# Side-chain replacements in a minibinder for a Streptomyces CAP domain

A methionine on a target loop, lying against both helices of the binder, is the most distinctive residue of this site. The target is a CAP domain-containing protein from Streptomyces, and its partner is a 78-residue minibinder. Every structure and binding outcome here comes from computation, not experiment.

Target sequence: MVNTERARQGCKPVTVNAKLQAAAQAHSDDMAARNYYEHDTPEGVGPGARMTAAGYHWSTWGENIYKSPKDAQTAMDGWMKSPGHRDNILNCAFKEIGVGINMSANGPWWTQDFGAAS

Starting binder: RTRRELLDHYQDTAVIMLAKLERIRQRGEASPVHEAMASVLARKIARFLRENPDYAAEFERKFEERLAAGGNDSDFPF

The two are predicted to dock like this:
């Protein structure tokens, strides 16, 4: 779906990057553990800083987060209809992606981290 | 909530997500994003079943039932 919509825009497909995967997974785990739903941690650490801490040397970045225990299709539609989420999915400058999932207690907690290397 | 209820929730969530990803793959629609999601999910499921071996047969049954029933594809994102 992400790469299908990007193809409509003329973007090349994103590829998986292990450092973005690690950053995305860590954020999903932290949101679940501390029960917050924000791009920034409670300490104010944002996605770019977390990607840098994972060793990803980005020139640009984006992040989508999602939390829905009950309705995957409604949540997917919301991602594509939300300007912020859709803008990240369709931004041709992003070349790489990482995906994190946490399935604990009131999950799932998803993070998609997008980037282009510097 | 009991430990059993927490494990049942984890399993049910994992079954639904894995079945949706498998249906996408069977339709020939899987992208690199879907493959990344499936890889992460498979590793977590493997750990869950290793730590909770009594759940292995139940997982397989629930997965096959969910897959065969056809999808309510709105259960989880993607």
């Amino acid at each position: 779906m992400v790469n299908t919509e990007r193809a409509r825009q003329g973007c090349k497909p994103v590829t998986v990057n292990a450092k973005l995967q690690a950053a995305a997974q860590a954020h999903s785990d932290d949101m679940a553990a501390r029960n917050y739903y924000e791009h920034d941690t409670p300490e104010g650490v944002g996605p770019g800083a977390r990607m840098t801490a994972a060793g990803y040397h980005w020139s640009t970045w984006g992040e989508n987060i999602y939390k829905s225990p009950k309705d995957a299709q409604t949540a997917m539609d919301g991602w594509m209809k939300s300007p912020g989420h859709r803008d990240n999915i369709l931004n041709c400058a992003f070349k790489e992606i990482g995906v994190g999932i946490n399935m604990s207690a009131n999950g799932p907690w998803w993070t998609q981290d997008f980037g282009a290397a510097s | 909530r009991t430990r059993r209820e927490l494990l049942d929730h984890y399993q049910d969530t994992a079954v639904i997500m894995l079945a949706k990803l498998e249906r996408i793959r069977q339709r020939g629609e899987a992208s690199p994003v879907h493959e990344a999601m499936a890889s992460v999910l498979a590793r977590k499921i493997a750990r869950f079943l290793r730590e909770n071996p009594d759940y292995a047969a139940e997982f397989e049954r629930k997965f096959e039932e969910r897959l065969a029933a056809g999808g309510n594809d709105s259960d989880f994102p993607f």

That methionine, target Met103, meets Tyr10, Thr13, Ala14 and Met17 of the binder's first helix and Leu41 and Lys44 of its second. Nearby target strands present hydrophobic Ile97, Val99, Ile101 and Trp110, while the binder's tail reaches target Trp79. Each step modifies the best design so far.

## Step 1: p.Ala36Gln and p.Leu41Arg

With p.Ala36Gln and p.Leu41Arg in the second helix, the design is predicted to bind worse. Ala36 only grazes target Val16, Gln21 and Val99, and Leu41 rests on target Met103. The variant has no reliable placement. Long polar side chains may suit these largely nonpolar surroundings poorly, but neither replacement is isolated.

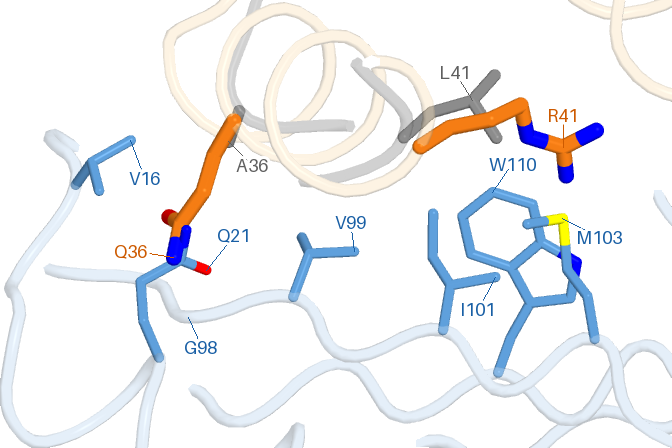
The p.Ala36Gln and p.Leu41Arg variant on the earlier pose near target Val16, Val99 and Met103, with old side chains gray, new ones orange and target residues blue. These views use one predicted model apiece and draw its polar contacts as dashes; the discussion ignores those that don't recur across predictions.

## Step 2: p.Ile16Glu

Predicted affinity is far higher with p.Ile16Glu, which is carried forward. Neither side chain at this first-helix position holds a lasting target contact. The pose shifts, however: in the tail, Asp75 gains a backbone hydrogen bond to target Tyr66 and contact with target Pro69, and binder Phe78 also meets Tyr66. The contacts do not explain how glutamate prompts this.

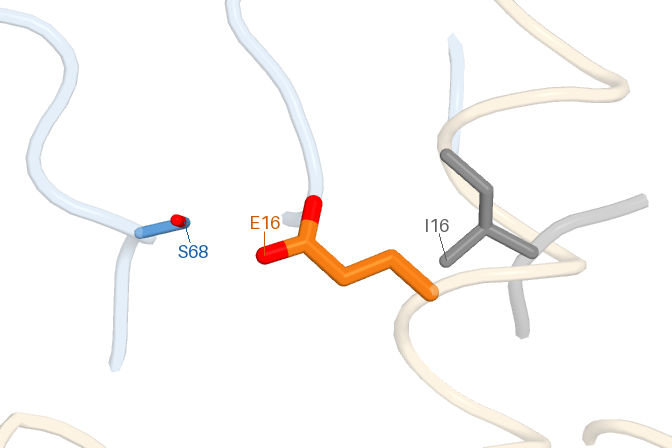
The p.Ile16Glu replacement with target Ser68.

## Step 3: p.Val33Tyr

The p.Val33Tyr variant is a far poorer predicted binder. Val33, early in the second helix, sits against target Ile97; with tyrosine, the docking becomes uncertain. The ring is probably too large for a space that suits valine.

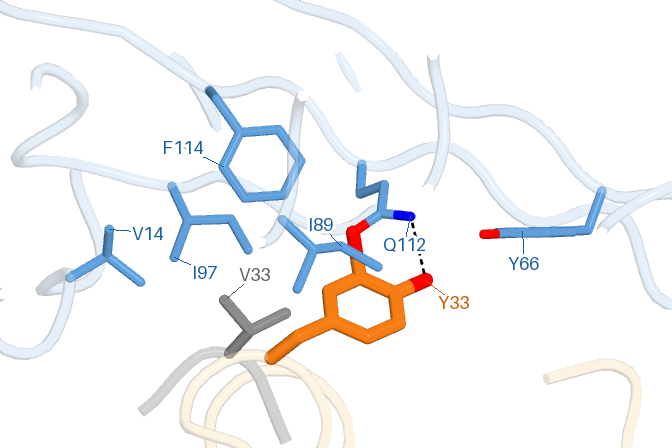
The p.Val33Tyr replacement among target Val14, Ile97 and Phe114.

## Step 4: p.Met17Gln

Predicted affinity is essentially unchanged by p.Met17Gln, so methionine stays. Glutamine preserves contact with target Pro108 and Trp110 and adds a hydrogen bond to the latter. Binder Asp75 and Phe76 lose their respective contacts with target Pro69 and Tyr66, possibly offsetting that bond.

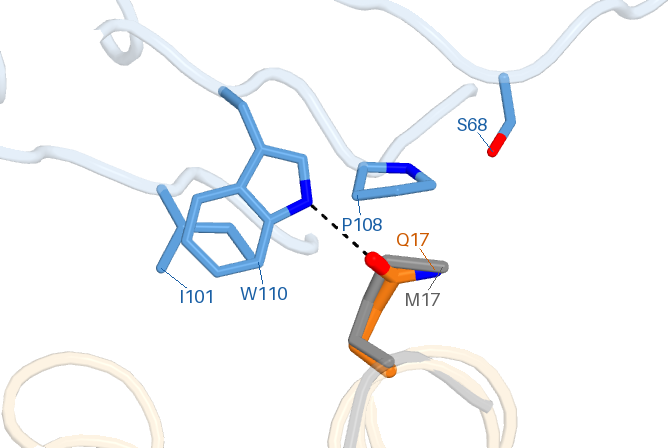
The p.Met17Gln replacement beside target Pro108 and Trp110.

## Step 5: p.Met37Asn

With p.Met37Asn, the design is predicted to bind far worse. Met37 extends from the second helix to target Val99 and Trp110. Short, polar asparagine probably cannot cover this hydrophobic strand surface, and the variant finds no dependable pose.

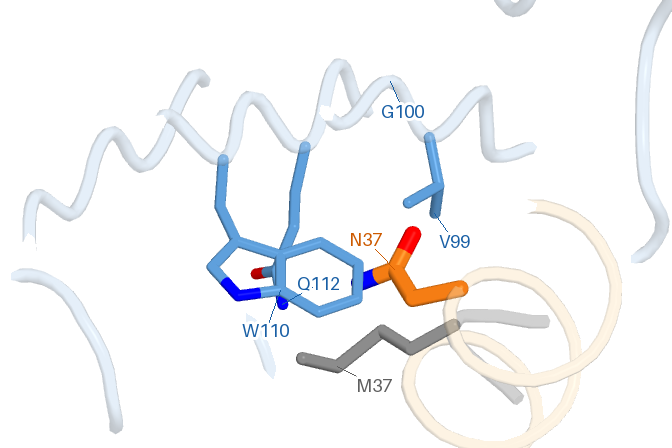
The p.Met37Asn variant on the earlier pose, near target Val99 and Trp110.

## Step 6: p.Ala30Leu and p.Leu41Lys

Together, p.Ala30Leu and p.Leu41Lys give much lower predicted affinity. Ala30, in a binder loop, has no persistent target partner, whereas Leu41 contacts target Met103. The variant's placement is uncertain. As in step 1, a charge beside methionine is a plausible cause, though the accompanying replacement could contribute.

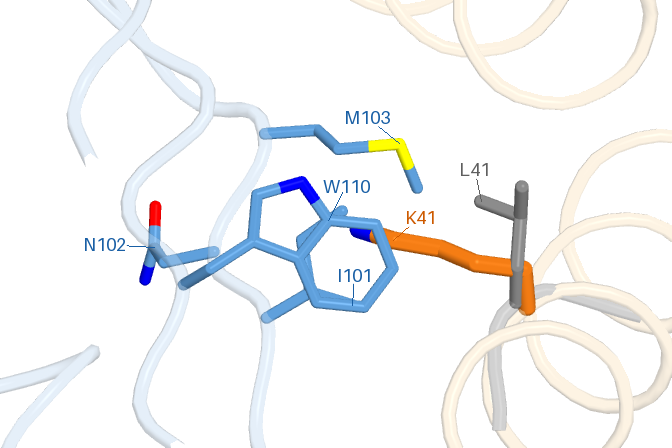
The p.Leu41Lys replacement on the earlier pose, near target Ile101 and Met103.

## Step 7: p.Met17Leu and p.Pro77Tyr

Combining p.Met17Leu with p.Pro77Tyr makes a poorer predicted binder. Leu17 retains contact with target Pro108 and Trp110. In the tail, Tyr77 gives up proline's contacts with target Tyr66 and His85, although binder Asp75 gains a hydrogen bond and packing with Tyr66. Losing proline may be the cost, but the two effects cannot be separated.

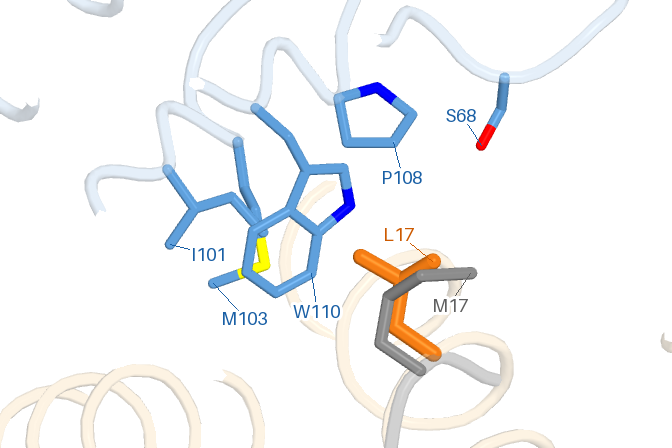
The p.Met17Leu replacement beside target Pro108 and Trp110.

## Step 8: p.Ala14Leu and p.Met37Leu

The pair p.Ala14Leu and p.Met37Leu is predicted to bind much worse. Ala14 lies against target Met103, and binder Met37 against target Val99 and Trp110; the variant cannot be placed reliably. Leucine could crowd the first site, lack methionine's reach at the second, or both.

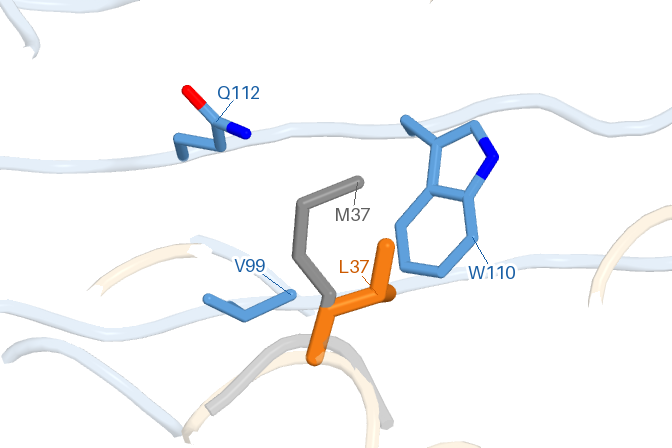
The p.Met37Leu replacement on the earlier pose, with target Val99, Trp110 and Gln112.

## Step 9: p.Lys44Asp

Predicted affinity is far lower after p.Lys44Asp. Lys44 lies along target Ile101 and Met103, whereas aspartate only brushes Met103, suggesting that lysine's long aliphatic stem matters. Binder Ala14 and Phe76 also lose contact with target Met103 and Tyr66, respectively, and binder His9 moves its hydrogen bond from the backbone of target Ser104 to that of Ala105.

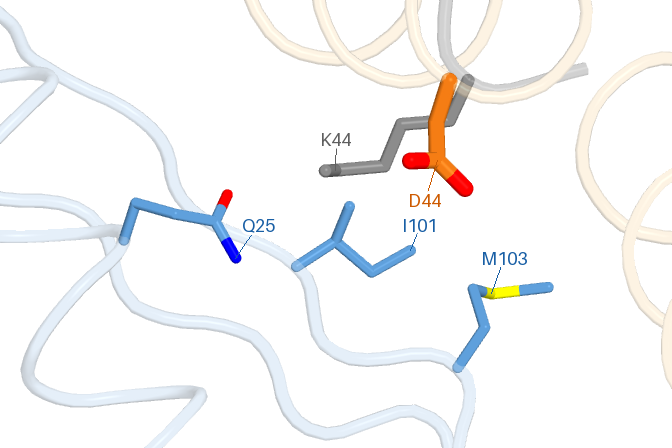
The p.Lys44Asp replacement with target Gln25, Ile101 and Met103.

## Step 10: p.Thr13Ile

A far poorer predicted binder results from p.Thr13Ile. Thr13, on the first helix, nestles against target Met103 and Pro108. With isoleucine no convincing complex emerges, perhaps because the larger side chain does not fit against this loop.

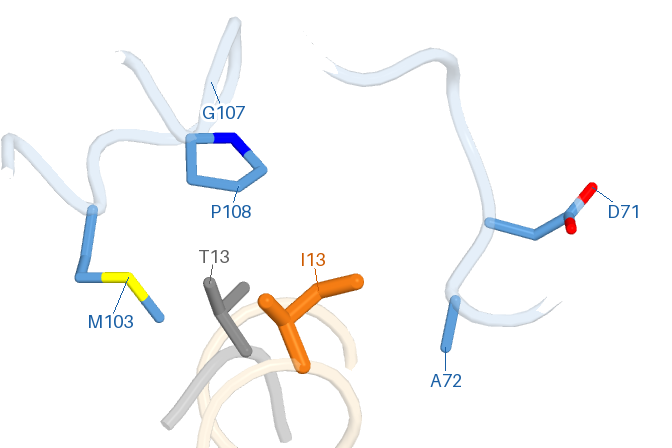
The p.Thr13Ile replacement near target Met103, Gly107 and Pro108.

## Step 11: p.Tyr10Val

The p.Tyr10Val variant is predicted to bind far worse. Tyr10 leans on target Met103, and without it the pose is poorly defined. Aromatic rings pair well with methionine, and valine probably lacks the reach to substitute.

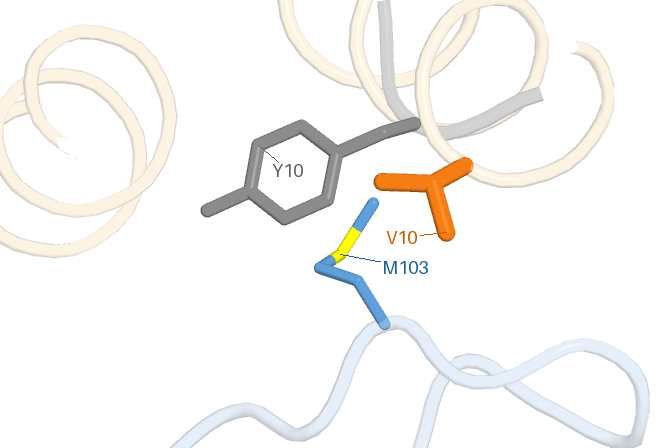
The p.Tyr10Val replacement with target Met103.

## Step 12: p.Leu21Val and p.Asp75Pro

With p.Leu21Val and p.Asp75Pro, predicted affinity is much lower. Val21, in the first helix, loses leucine's marginal contact with target Trp110. Pro75 loses the backbone hydrogen bond to target Tyr66 and the contact with target Pro69, and binder Pro77 also leaves Tyr66. Proline's constrained backbone may disrupt the tail, although its effect is not isolated.

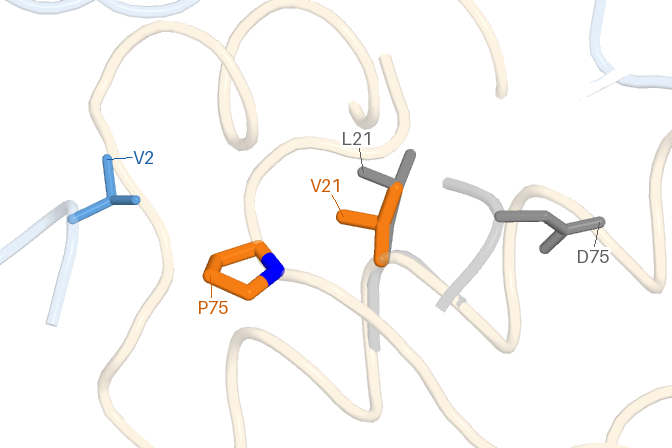
The p.Asp75Pro and p.Leu21Val replacements with target Val2, the old binder overlaid on the new pose.

## Step 13: p.Met17Gln and p.Pro32Ala

The design with p.Met17Gln and p.Pro32Ala is predicted to bind better, and both are kept. Gln17 again hydrogen-bonds to target Trp110, and binder Phe76 again leaves target Tyr66. Ala32, like proline, only skims target Pro13 and Val14. Since p.Met17Gln alone is neutral, alanine appears to make the difference, at least alongside glutamine, though its contacts do not show why.

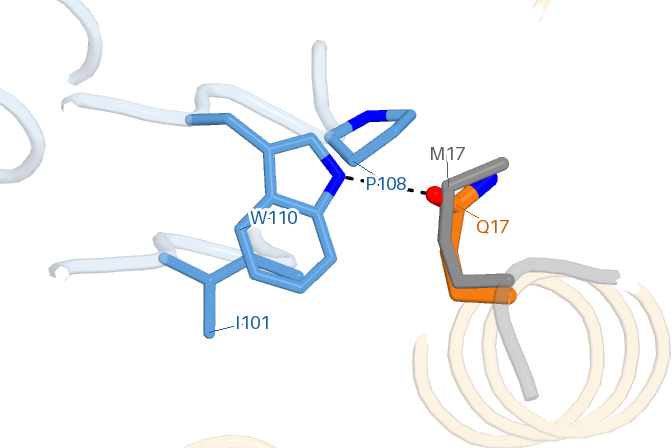
The p.Met17Gln replacement with target Ile101, Pro108 and Trp110.

## Step 14: p.Thr13Val

The p.Thr13Val variant is predicted to bind about as well, and threonine stays. Valine keeps contact with target Met103 and Pro108 and adds Gly107, while binder His9 loses its hydrogen bond to target Ser104. Valine is close to threonine in shape, so alongside step 10 this suggests that size matters more than the hydroxyl.

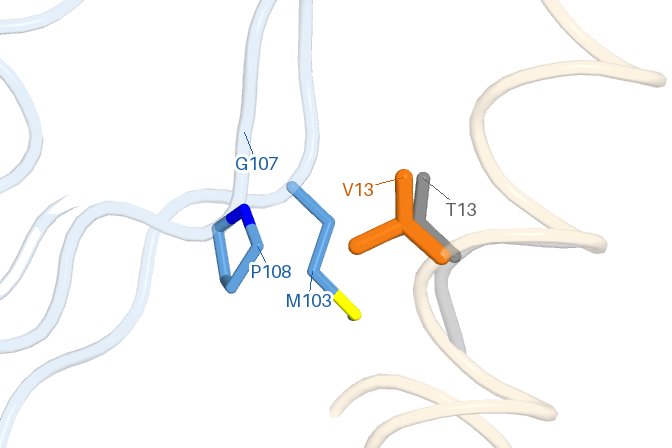
The p.Thr13Val replacement beside target Met103, Gly107 and Pro108.

## Step 15: p.Val40Tyr

Predicted affinity is far lower with p.Val40Tyr. Val40, on the second helix, touches target Val99. Tyrosine also reaches target Gln21, Gln25, Gly100 and Ile101, hydrogen-bonding to Gln25, and binder Pro77 gains target Trp79. These added contacts do not explain the result; accommodating the ring may strain the interface.

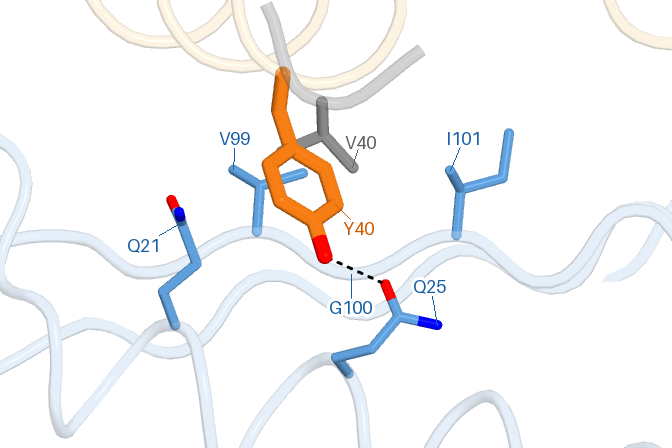
The p.Val40Tyr replacement among target Gln21, Gln25, Val99 and Ile101.

## Step 16: p.Ala32Val

Introducing p.Ala32Val gives a poorer predicted binder. Valine settles against target Val14, where alanine only grazes that residue and Pro13. With alanine ahead of both proline and valine, the start of this helix seems to prefer a small, helix-friendly residue.

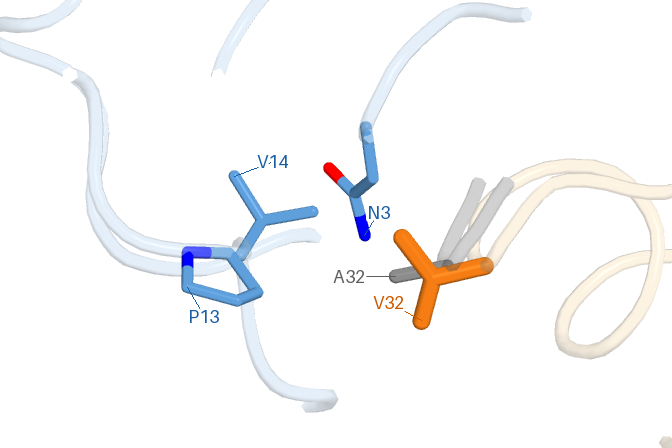
The p.Ala32Val replacement near target Asn3, Pro13 and Val14.

## Step 17: p.His9Tyr

Predicted affinity is higher with p.His9Tyr, which joins the best design so far. Both rings reach from the first helix to target Ser104 and Ala105. Histidine hydrogen-bonds to the Ser104 backbone, whereas tyrosine bonds to the backbone of target Asn106 and Gly107. Its longer reach probably suits this loop better.

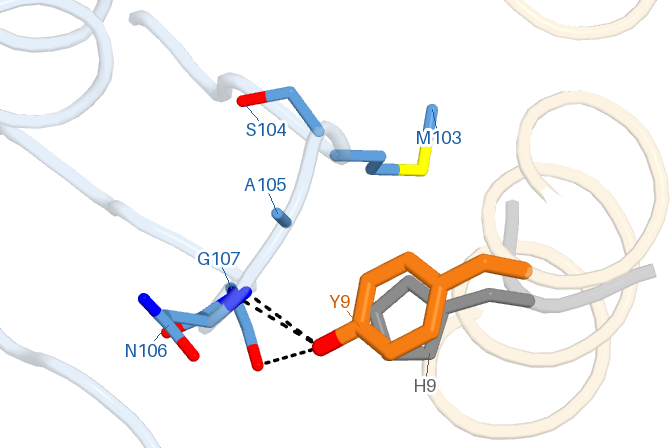
The p.His9Tyr replacement along the target loop from Met103 to Gly107.

## Step 18: p.Ala36Leu and p.Lys44Tyr

Paired, p.Ala36Leu and p.Lys44Tyr are predicted to bind far worse. Leu36 firms up alanine's faint contacts with target Val16, Ile97 and Val99. Tyr44 keeps target Ile101 but trades Met103 for a hydrogen bond to target Gln25, and binder Met37 loses target Val99. Added bulk at either position may displace more useful packing.

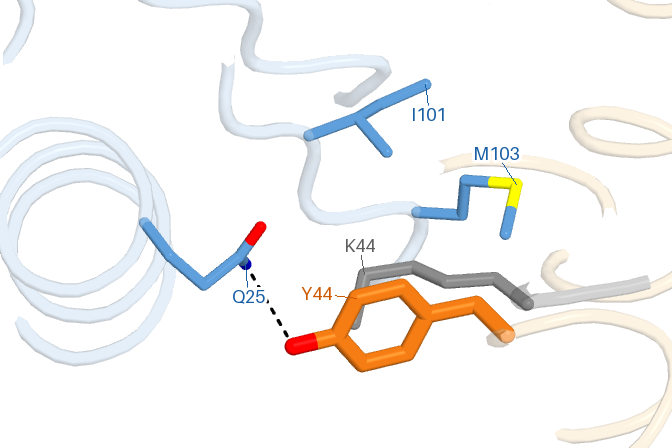
The p.Lys44Tyr replacement with target Gln25, Ile101 and Met103.

## The resulting design and what the target favors

The best design overall comes from step 17. It carries p.His9Tyr, p.Ile16Glu, p.Met17Gln and p.Pro32Ala, has a confidently modelled interface, and is predicted to bind far better than the start.

Final binder: RTRRELLDYYQDTAVEQLAKLERIRQRGEASAVHEAMASVLARKIARFLRENPDYAAEFERKFEERLAAGGNDSDFPF

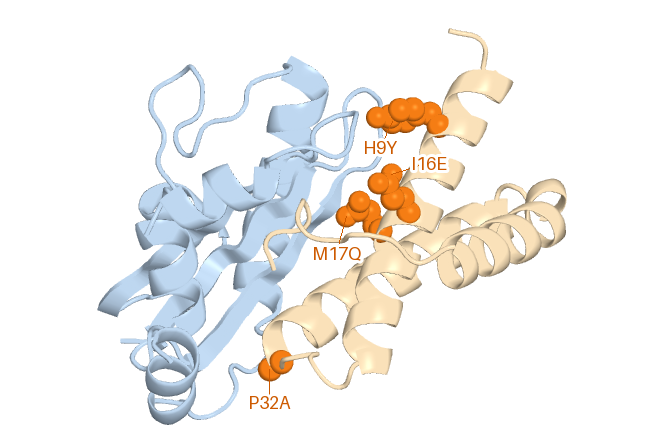
The whole final complex, with the target pale blue, the binder pale orange and side chains that differ from the start as orange spheres.

The predictions favor a close, largely nonpolar fit around target Met103, supplied by an aromatic ring at binder position 10, threonine or valine at 13 and lysine's long stem at 44. Binder Ala14 and Leu41 complete that fit, though their evidence comes only from paired replacements. Over the target's hydrophobic strands, the preference is for compact valines at binder positions 33 and 40 and flexible methionine at 37.

Polar groups fit where they find partners: binder Tyr9 at the target loop backbone, Gln17 (neutral on its own) at target Trp110, and the Asp75 backbone at target Tyr66, where binder Pro77 and Phe78 also rest. Glutamate at binder position 16 and alanine at 32 are favored despite little or no direct contact.

The predictions argue against shortening the side chains at binder positions 10, 37 and 44, enlarging those at 13, 32, 33 and 40 and, more tentatively, placing a positive charge at 41 or disturbing the tail. On this surface, extra contacts from a bulkier residue often come with lower predicted affinity.